User: How can a nanobody grip a surface where greasy side chains lie beside positive charges? That is the problem on this EF-hand domain-containing protein from Vitis vinifera.

Target: MPIFVPKTIPSKSPLPEQQLKKIFKQHDTNGDGQLNKAELKQAFQHLGALIPGWRAHRALHHADTDGDGCISEKEMKDLVEYAAKFGYRARSAGISSVTCR

Starting nanobody: EVQLVESGGGQVETGGSLRLSCQASGSTFSTYDMAWFRQRPGKEREFVATISSSGGFTTYGSSVKGRFTISRDNAKSTVYLQMNSLKPEDTAVYYCYAERYYPYSWGQGTQVTVSS

Predicted starting complex, target first:
Amino acid sequence: MPIFVPKTIPSKSPLPEQQLKKIFKQHDTNGDGQLNKAELKQAFQHLGALIPGWRAHRALHHADTDGDGCISEKEMKDLVEYAAKFGYRARSAGISSVTCR
Amino acid sequence: EVQLVESGGGQVETGGSLRLSCQASGSTFSTYDMAWFRQRPGKEREFVATISSSGGFTTYGSSVKGRFTISRDNAKSTVYLQMNSLKPEDTAVYYCYAERYYPYSWGQGTQVTVSS
């Protein structure tokens, strides 16, 4: 069992790409249709990344194909494919989840 | 998969130095971002330092920046943590961490004790 889950009960399976996309879009807090590094960091923190700022930095390196420092709508697919490889899971309903609905 | 073994821990006085090593076994070490975490007594595991797979980028926790240096030698499949100006609050079990894609790899940890 992975050691990085000390207080969470493991969820069923890693989040599907469609749910990852939804979570990333929810972190577009200024509503401009893009994700900057700060919004990416918050999204990865929500997903449970151990080093959210590092993960956001590396995610930009992999998905920001035009090099503008943001993830556009067209780059969203690349971001989601990248994030899916890390096996992020839904937060446990037994801790504080309302997502069980 | 990669297996990680830390070494170099021990007891040292305040102001002293230690160098931790993390030896990786398995293929493809050069493709992993590597990190050090630590767990202080009674605390949750916390980030210390990370280094990119090529060694070109590093990031440090605020409490260790300027005192600790992470480095790697891909030819030897080893990552290092040079710890200088040690303080009693640096007393912890230090864990090596390999990050590429799930599943992640952790070492078993090495104890560092800094006496006052």

Expert: It must bury the greasy groups while leaving the charges with partners or water. All structures and binding effects here are computed, not measured. Numbering is sequential along each chain, without an antibody scheme.

User: Binder Phe57 in CDR2 rests on target Trp54 and His57. In CDR3, Arg100 grazes target Phe86, while Tyr104 lies against it and hydrogen-bonds to its backbone. How do phenylalanine 57 to serine, arginine 100 to aspartate and tyrosine 104 to proline affect recognition?

Expert: Predicted recognition suffers badly, with no reliable pose. Proline may distort CDR3, but the mutations cannot be separated.

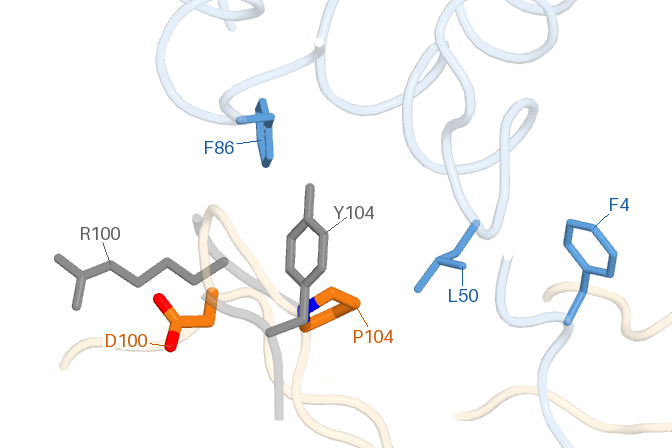
Proline 104 and aspartate 100 near target Leu50 and Phe86, with old side chains gray, new ones orange and target residues blue. Here and below, any dashes link polar atoms that lie close in one sampled model; the text follows the consensus of the predictions, so the two can differ.

User: Binder Asp33 in CDR1 packs against and hydrogen-bonds to target Trp54, and forms a salt bridge with target Arg58. Does aspartate 33 to asparagine, with arginine 100 to aspartate and tyrosine 104 to proline, improve binding?

Expert: No, predicted binding is far worse, and the placement is uncertain. Both the lost charge at 33 and the altered CDR3 are suspects.

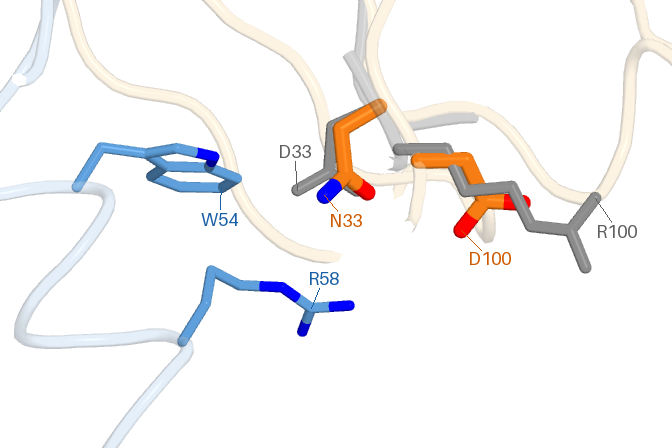
Asparagine 33 and aspartate 100, overlaid on the earlier pose, with target Trp54 and Arg58.

User: Binder Thr59 brushes target Trp54, and Tyr101 leans on target Lys85 and Phe86. Would threonine 59 to aspartate, tyrosine 101 to threonine and tyrosine 104 to phenylalanine hurt sticking?

Expert: Yes, they are predicted to hurt. No dependable pose emerges, though losing a ring and Tyr104's hydroxyl could loosen the hold around Phe86.

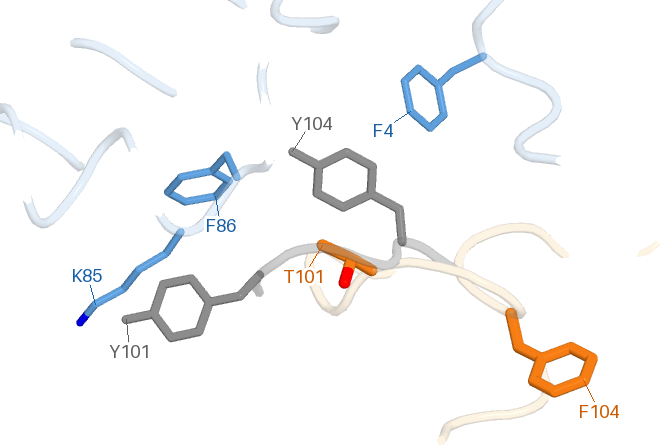
Threonine 101 and phenylalanine 104, overlaid near target Lys85 and Phe86.

User: Binder Tyr102 covers target Phe86 and Gly87, hydrogen-bonding to Arg89 and the Lys85 backbone. Do aspartate 33 to glutamate, phenylalanine 57 to tyrosine and tyrosine 102 to phenylalanine damage the interface?

Expert: Yes, predicted binding suffers greatly, conservative as they look. Without a trustworthy pose, the cause stays unclear.

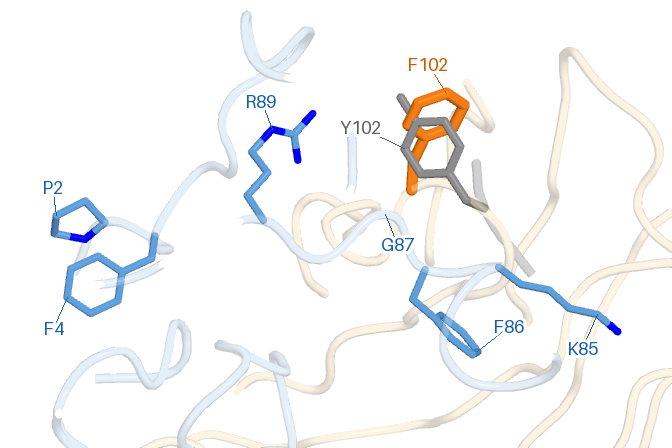
Phenylalanine 102 near target Lys85, Phe86, Gly87 and Arg89.

User: Binder Glu99 pairs with target Arg55 and touches Phe86. What happens to recognition with glutamate 99 to tryptophan, tyrosine 101 to tryptophan and tyrosine 104 to leucine?

Expert: Modelled recognition drops sharply, and the mutant finds no convincing position. Trading a salt bridge for bulk may contribute.

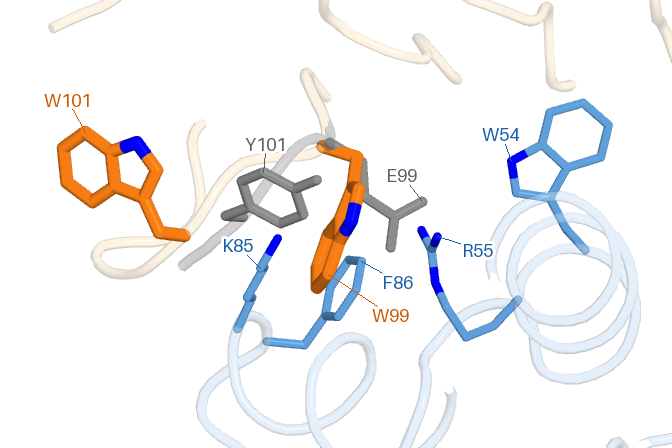
Tryptophans 99 and 101, overlaid near target Arg55, Lys85 and Phe86.

User: Do arginine 100 to aspartate, tyrosine 102 to aspartate and tyrosine 104 to proline, all at binder positions touching target Phe86, improve binding?

Expert: No, predicted binding is worse, with the pose unresolved. Removing two rings plausibly strips hydrophobic cover from Phe86.

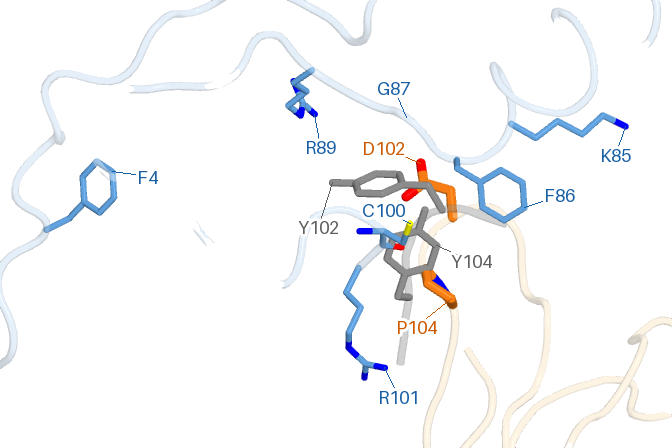
Aspartate 102 and proline 104 near target Lys85, Phe86 and Arg89.

User: Would aspartate 33 to asparagine alone, beside target Trp54 and Arg58, hurt sticking?

Expert: Yes, it is predicted to hurt severely, leaving no credible pose. Asparagine has a similar shape but no charge, suggesting that the salt bridge matters.

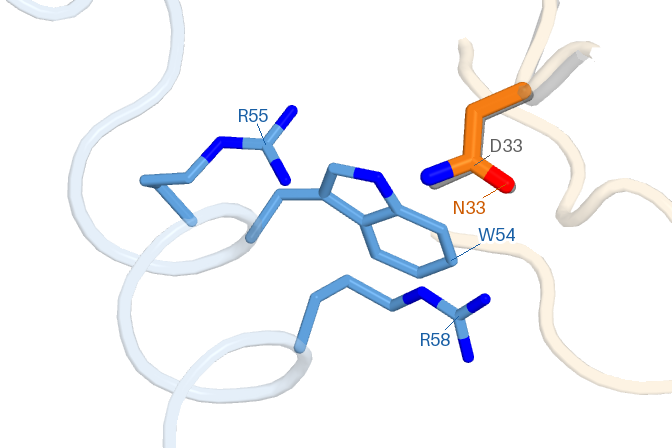
Asparagine 33, overlaid near target Trp54, Arg55 and Arg58.

User: Binder Phe57 sits on target Trp54 and His57, Thr58 has no lasting contact, and Tyr97 meets target Leu50. Do phenylalanine 57 to glutamine, threonine 58 to serine and tyrosine 97 to valine damage the interface?

Expert: No, predicted binding benefits, and this becomes the baseline. Gln57 stays on Trp54 and hydrogen-bonds to target Arg58, Ser58 skims Trp54, and Val97 keeps Leu50. The pose shifts, moving binder Tyr104 from Phe86 to Leu50. Smaller side chains may permit this reseating, though none earns individual credit.

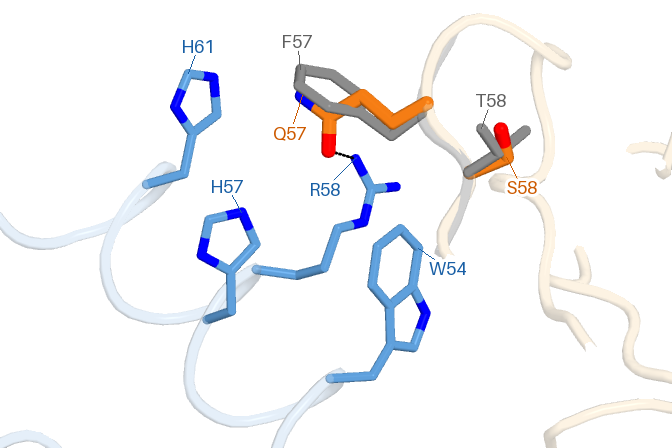
Glutamine 57 and serine 58 near target Trp54, His57 and Arg58, with the old binder overlaid on the new pose.

User: Binder Tyr101 now contacts target Gly48, Gly87, Tyr88, Arg89 and Arg91. How does recognition respond to tyrosine 101 to arginine, with the reversals serine 58 to threonine and valine 97 to tyrosine?

Expert: Predicted recognition suffers heavily. Positions 58 and 97 keep their partners, but Arg101 only skirts the target around Phe86, and binder Tyr104 loses its hydrogen bond to Leu50's backbone. A positive charge may be unwelcome near the target's arginines.

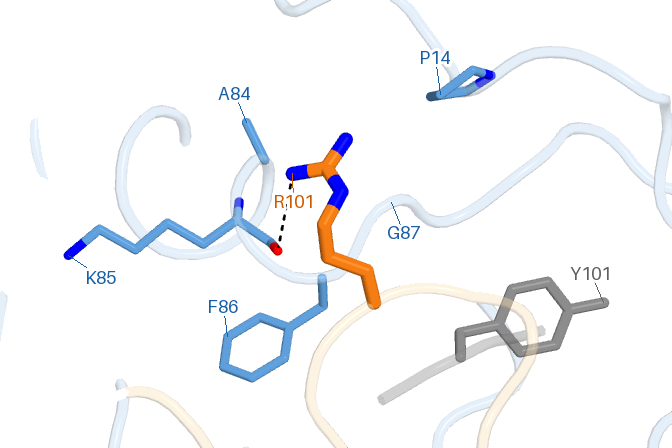
Arginine 101 near target Pro14, Lys85, Phe86 and Gly87.

User: Binder Asp33 now pairs with target Arg55 and Arg58 and hydrogen-bonds to Trp54. Does aspartate 33 to histidine improve binding?

Expert: No, predicted binding is worse. His33 touches target Phe86 but loses all three polar links, again pointing to a need for negative charge.

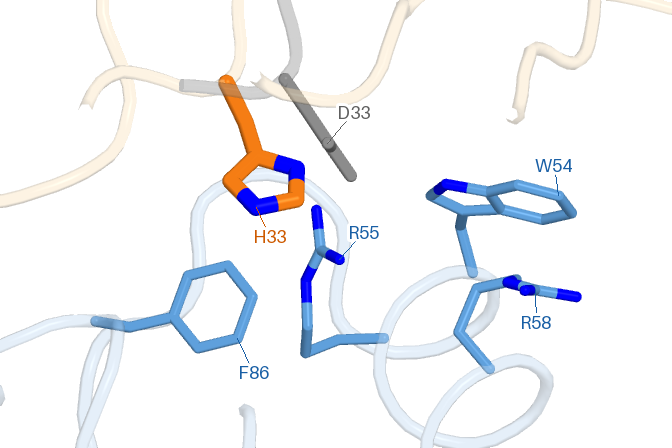
Histidine 33 with target Trp54, Arg55, Arg58 and Phe86.

User: Binder Thr50 nestles against target Ile51 and Trp54, Ser52 grazes Trp54 and Arg58, and Arg100 grazes Phe86. Would threonine 50 to methionine, serine 52 to tyrosine and arginine 100 to valine hurt sticking?

Expert: Yes, the predicted harm is large, and no firm pose remains. The bulkier CDR2 residues may crowd Trp54.

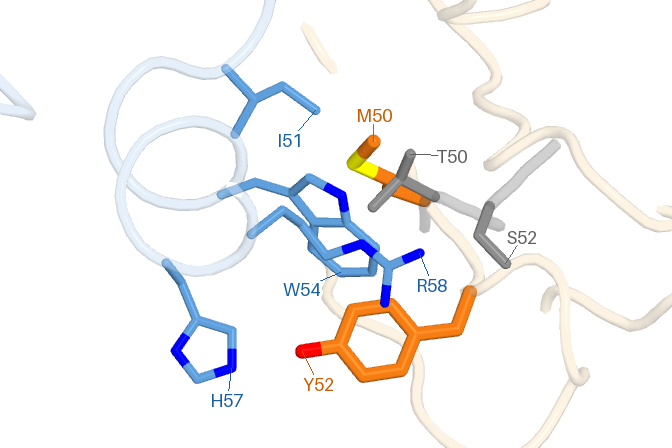
Methionine 50 and tyrosine 52 near target Ile51, Trp54 and Arg58.

User: Binder Ser53 only just reaches target Arg58. Does serine 53 to asparagine damage the interface?

Expert: No, binding is expected to benefit, so the baseline takes this mutation. Asn53 hydrogen-bonds to Arg58, and binder Ser52 settles against the same arginine. The longer amide probably spans a gap that serine cannot.

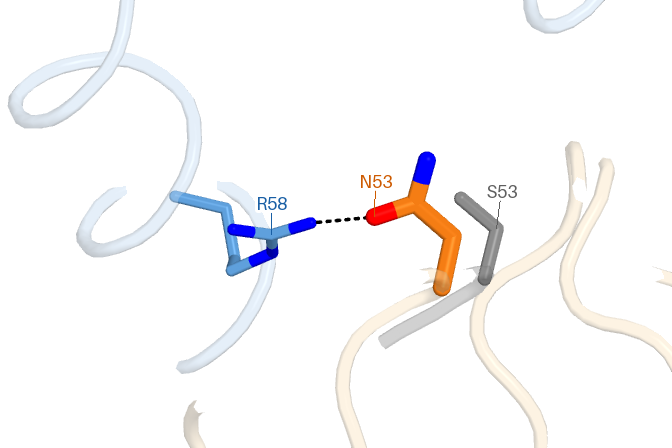
Asparagine 53 beside target Arg58.

User: Binder Gln57 now rests on target Trp54 and hydrogen-bonds to His57, Arg100 brushes Phe86, and Tyr104 touches Leu50 and hydrogen-bonds to the Gly48 and Leu50 backbones. How do glutamine 57 to serine, arginine 100 to asparagine and tyrosine 104 to tryptophan affect recognition?

Expert: Predicted recognition improves, and all three join the baseline. Ser57 and Asn100 make only light contact, while Trp104 spans target Leu50, Phe86 and Tyr88. Binder Tyr102 takes over Tyr101's backbone bond to Phe86. The broader ring may outweigh the lost hydrogen bonds, though its effect is not isolated.

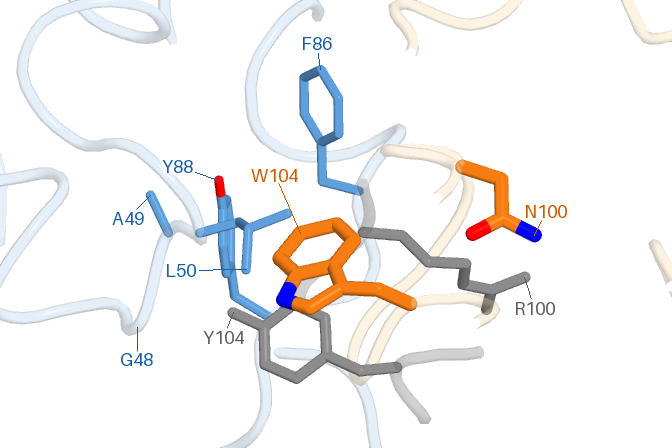
Tryptophan 104 and asparagine 100 with target Leu50, Phe86 and Tyr88.

User: Binder Ser52 lies against target Trp54 and Arg58, Thr59 against Trp54, and Asn100 skims Lys85 and Phe86. Do serine 52 to valine, threonine 59 to isoleucine and asparagine 100 to phenylalanine improve binding?

Expert: No, predicted binding is much worse. Ile59 keeps Trp54 and Phe100 gains nothing, while Val52 makes looser contact. Binder Asp33 and Asn53 both lose Arg58, perhaps because branched valine disturbs that polar cluster.

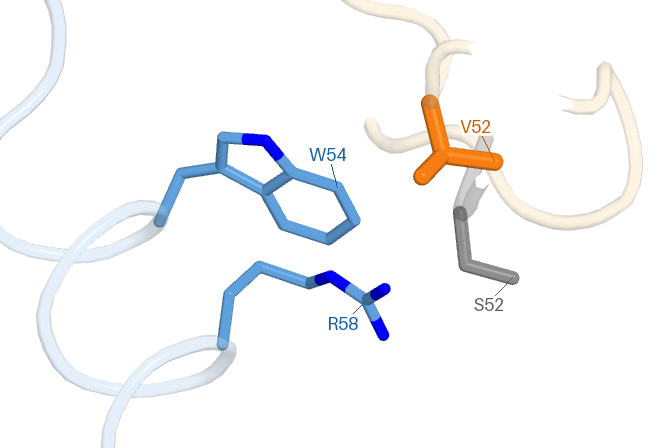
Valine 52 near target Trp54 and Arg58.

User: Binder Asn53 holds target Arg58, Ser58 brushes Trp54, and Trp104 covers Leu50, Phe86 and Tyr88. Would asparagine 53 to serine, serine 58 to threonine and tryptophan 104 to histidine hurt sticking?

Expert: Yes, they are predicted to hurt greatly. Thr58 changes little, but Ser53 releases Arg58 and His104 retains only Leu50, probably weakening two anchors at once.

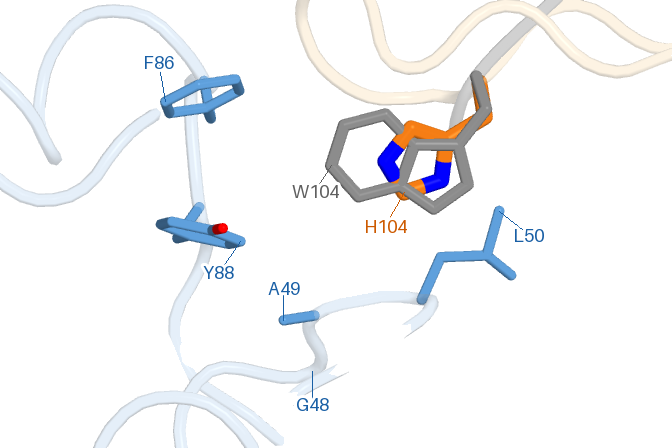
Histidine 104 with target Leu50, Phe86 and Tyr88.

User: Binder Thr50 contacts target Ile51 and Trp54, Val97 contacts Leu50, and Asn100 skims Lys85 and Phe86. Do threonine 50 to isoleucine, valine 97 to isoleucine and asparagine 100 to serine damage the interface?

Expert: Yes, modelled binding suffers. Both isoleucines keep those partners and Ser100 meets Phe86, but binder Trp104 loses Phe86 and Tyr88. Extra bulk may nudge it away.

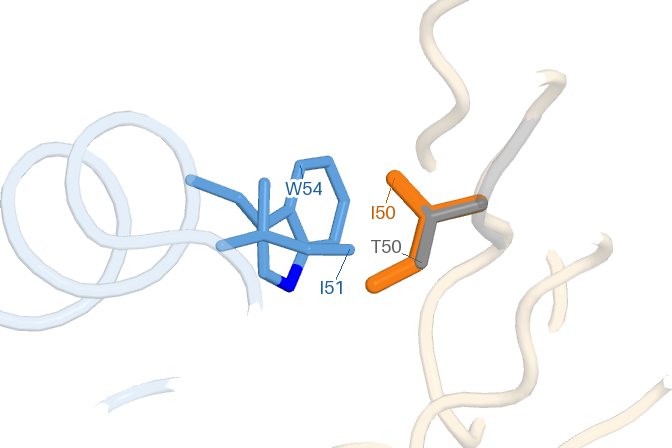
Isoleucine 50 beside target Ile51 and Trp54, with the old binder overlaid on the new pose.

User: Which design comes out best, and what does this target want?

Expert: The baseline carrying Asn53, Ser57, Ser58, Val97, Asn100 and Trp104 has a confidently modelled interface and far better predicted binding than the start.

Final nanobody: EVQLVESGGGQVETGGSLRLSCQASGSTFSTYDMAWFRQRPGKEREFVATISNSGGSSTYGSSVKGRFTISRDNAKSTVYLQMNSLKPEDTAVYYCVAENYYPWSWGQGTQVTVSS

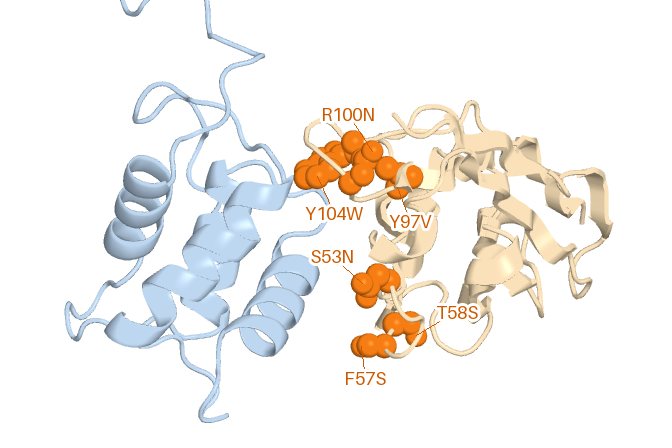
The final complex, target pale blue and binder pale orange, with side chains that differ from the start as orange spheres.

The predictions favor negative charge at binder Asp33 and Glu99, facing target Arg55 and Arg58, with an amide at 53 also holding Arg58. Single mutations support only 33 and 53; the rest is inferred from combinations and contacts.

Target Leu50 and Ile51 suit hydrophobic cover from binder Val97 and framework residues Phe37, Phe47 and Trp106. The region around target Phe86 suits aromatics: binder Tyr101, Tyr102 and a broad ring at 104. Compact binder residues at 50, 52 and 59 appear to leave room for target Trp54.

The predictions argue against neutralising binder position 33 and, less directly, against enlarging 50, 52 or 97, putting arginine at 101, or using proline or a small ring at 104.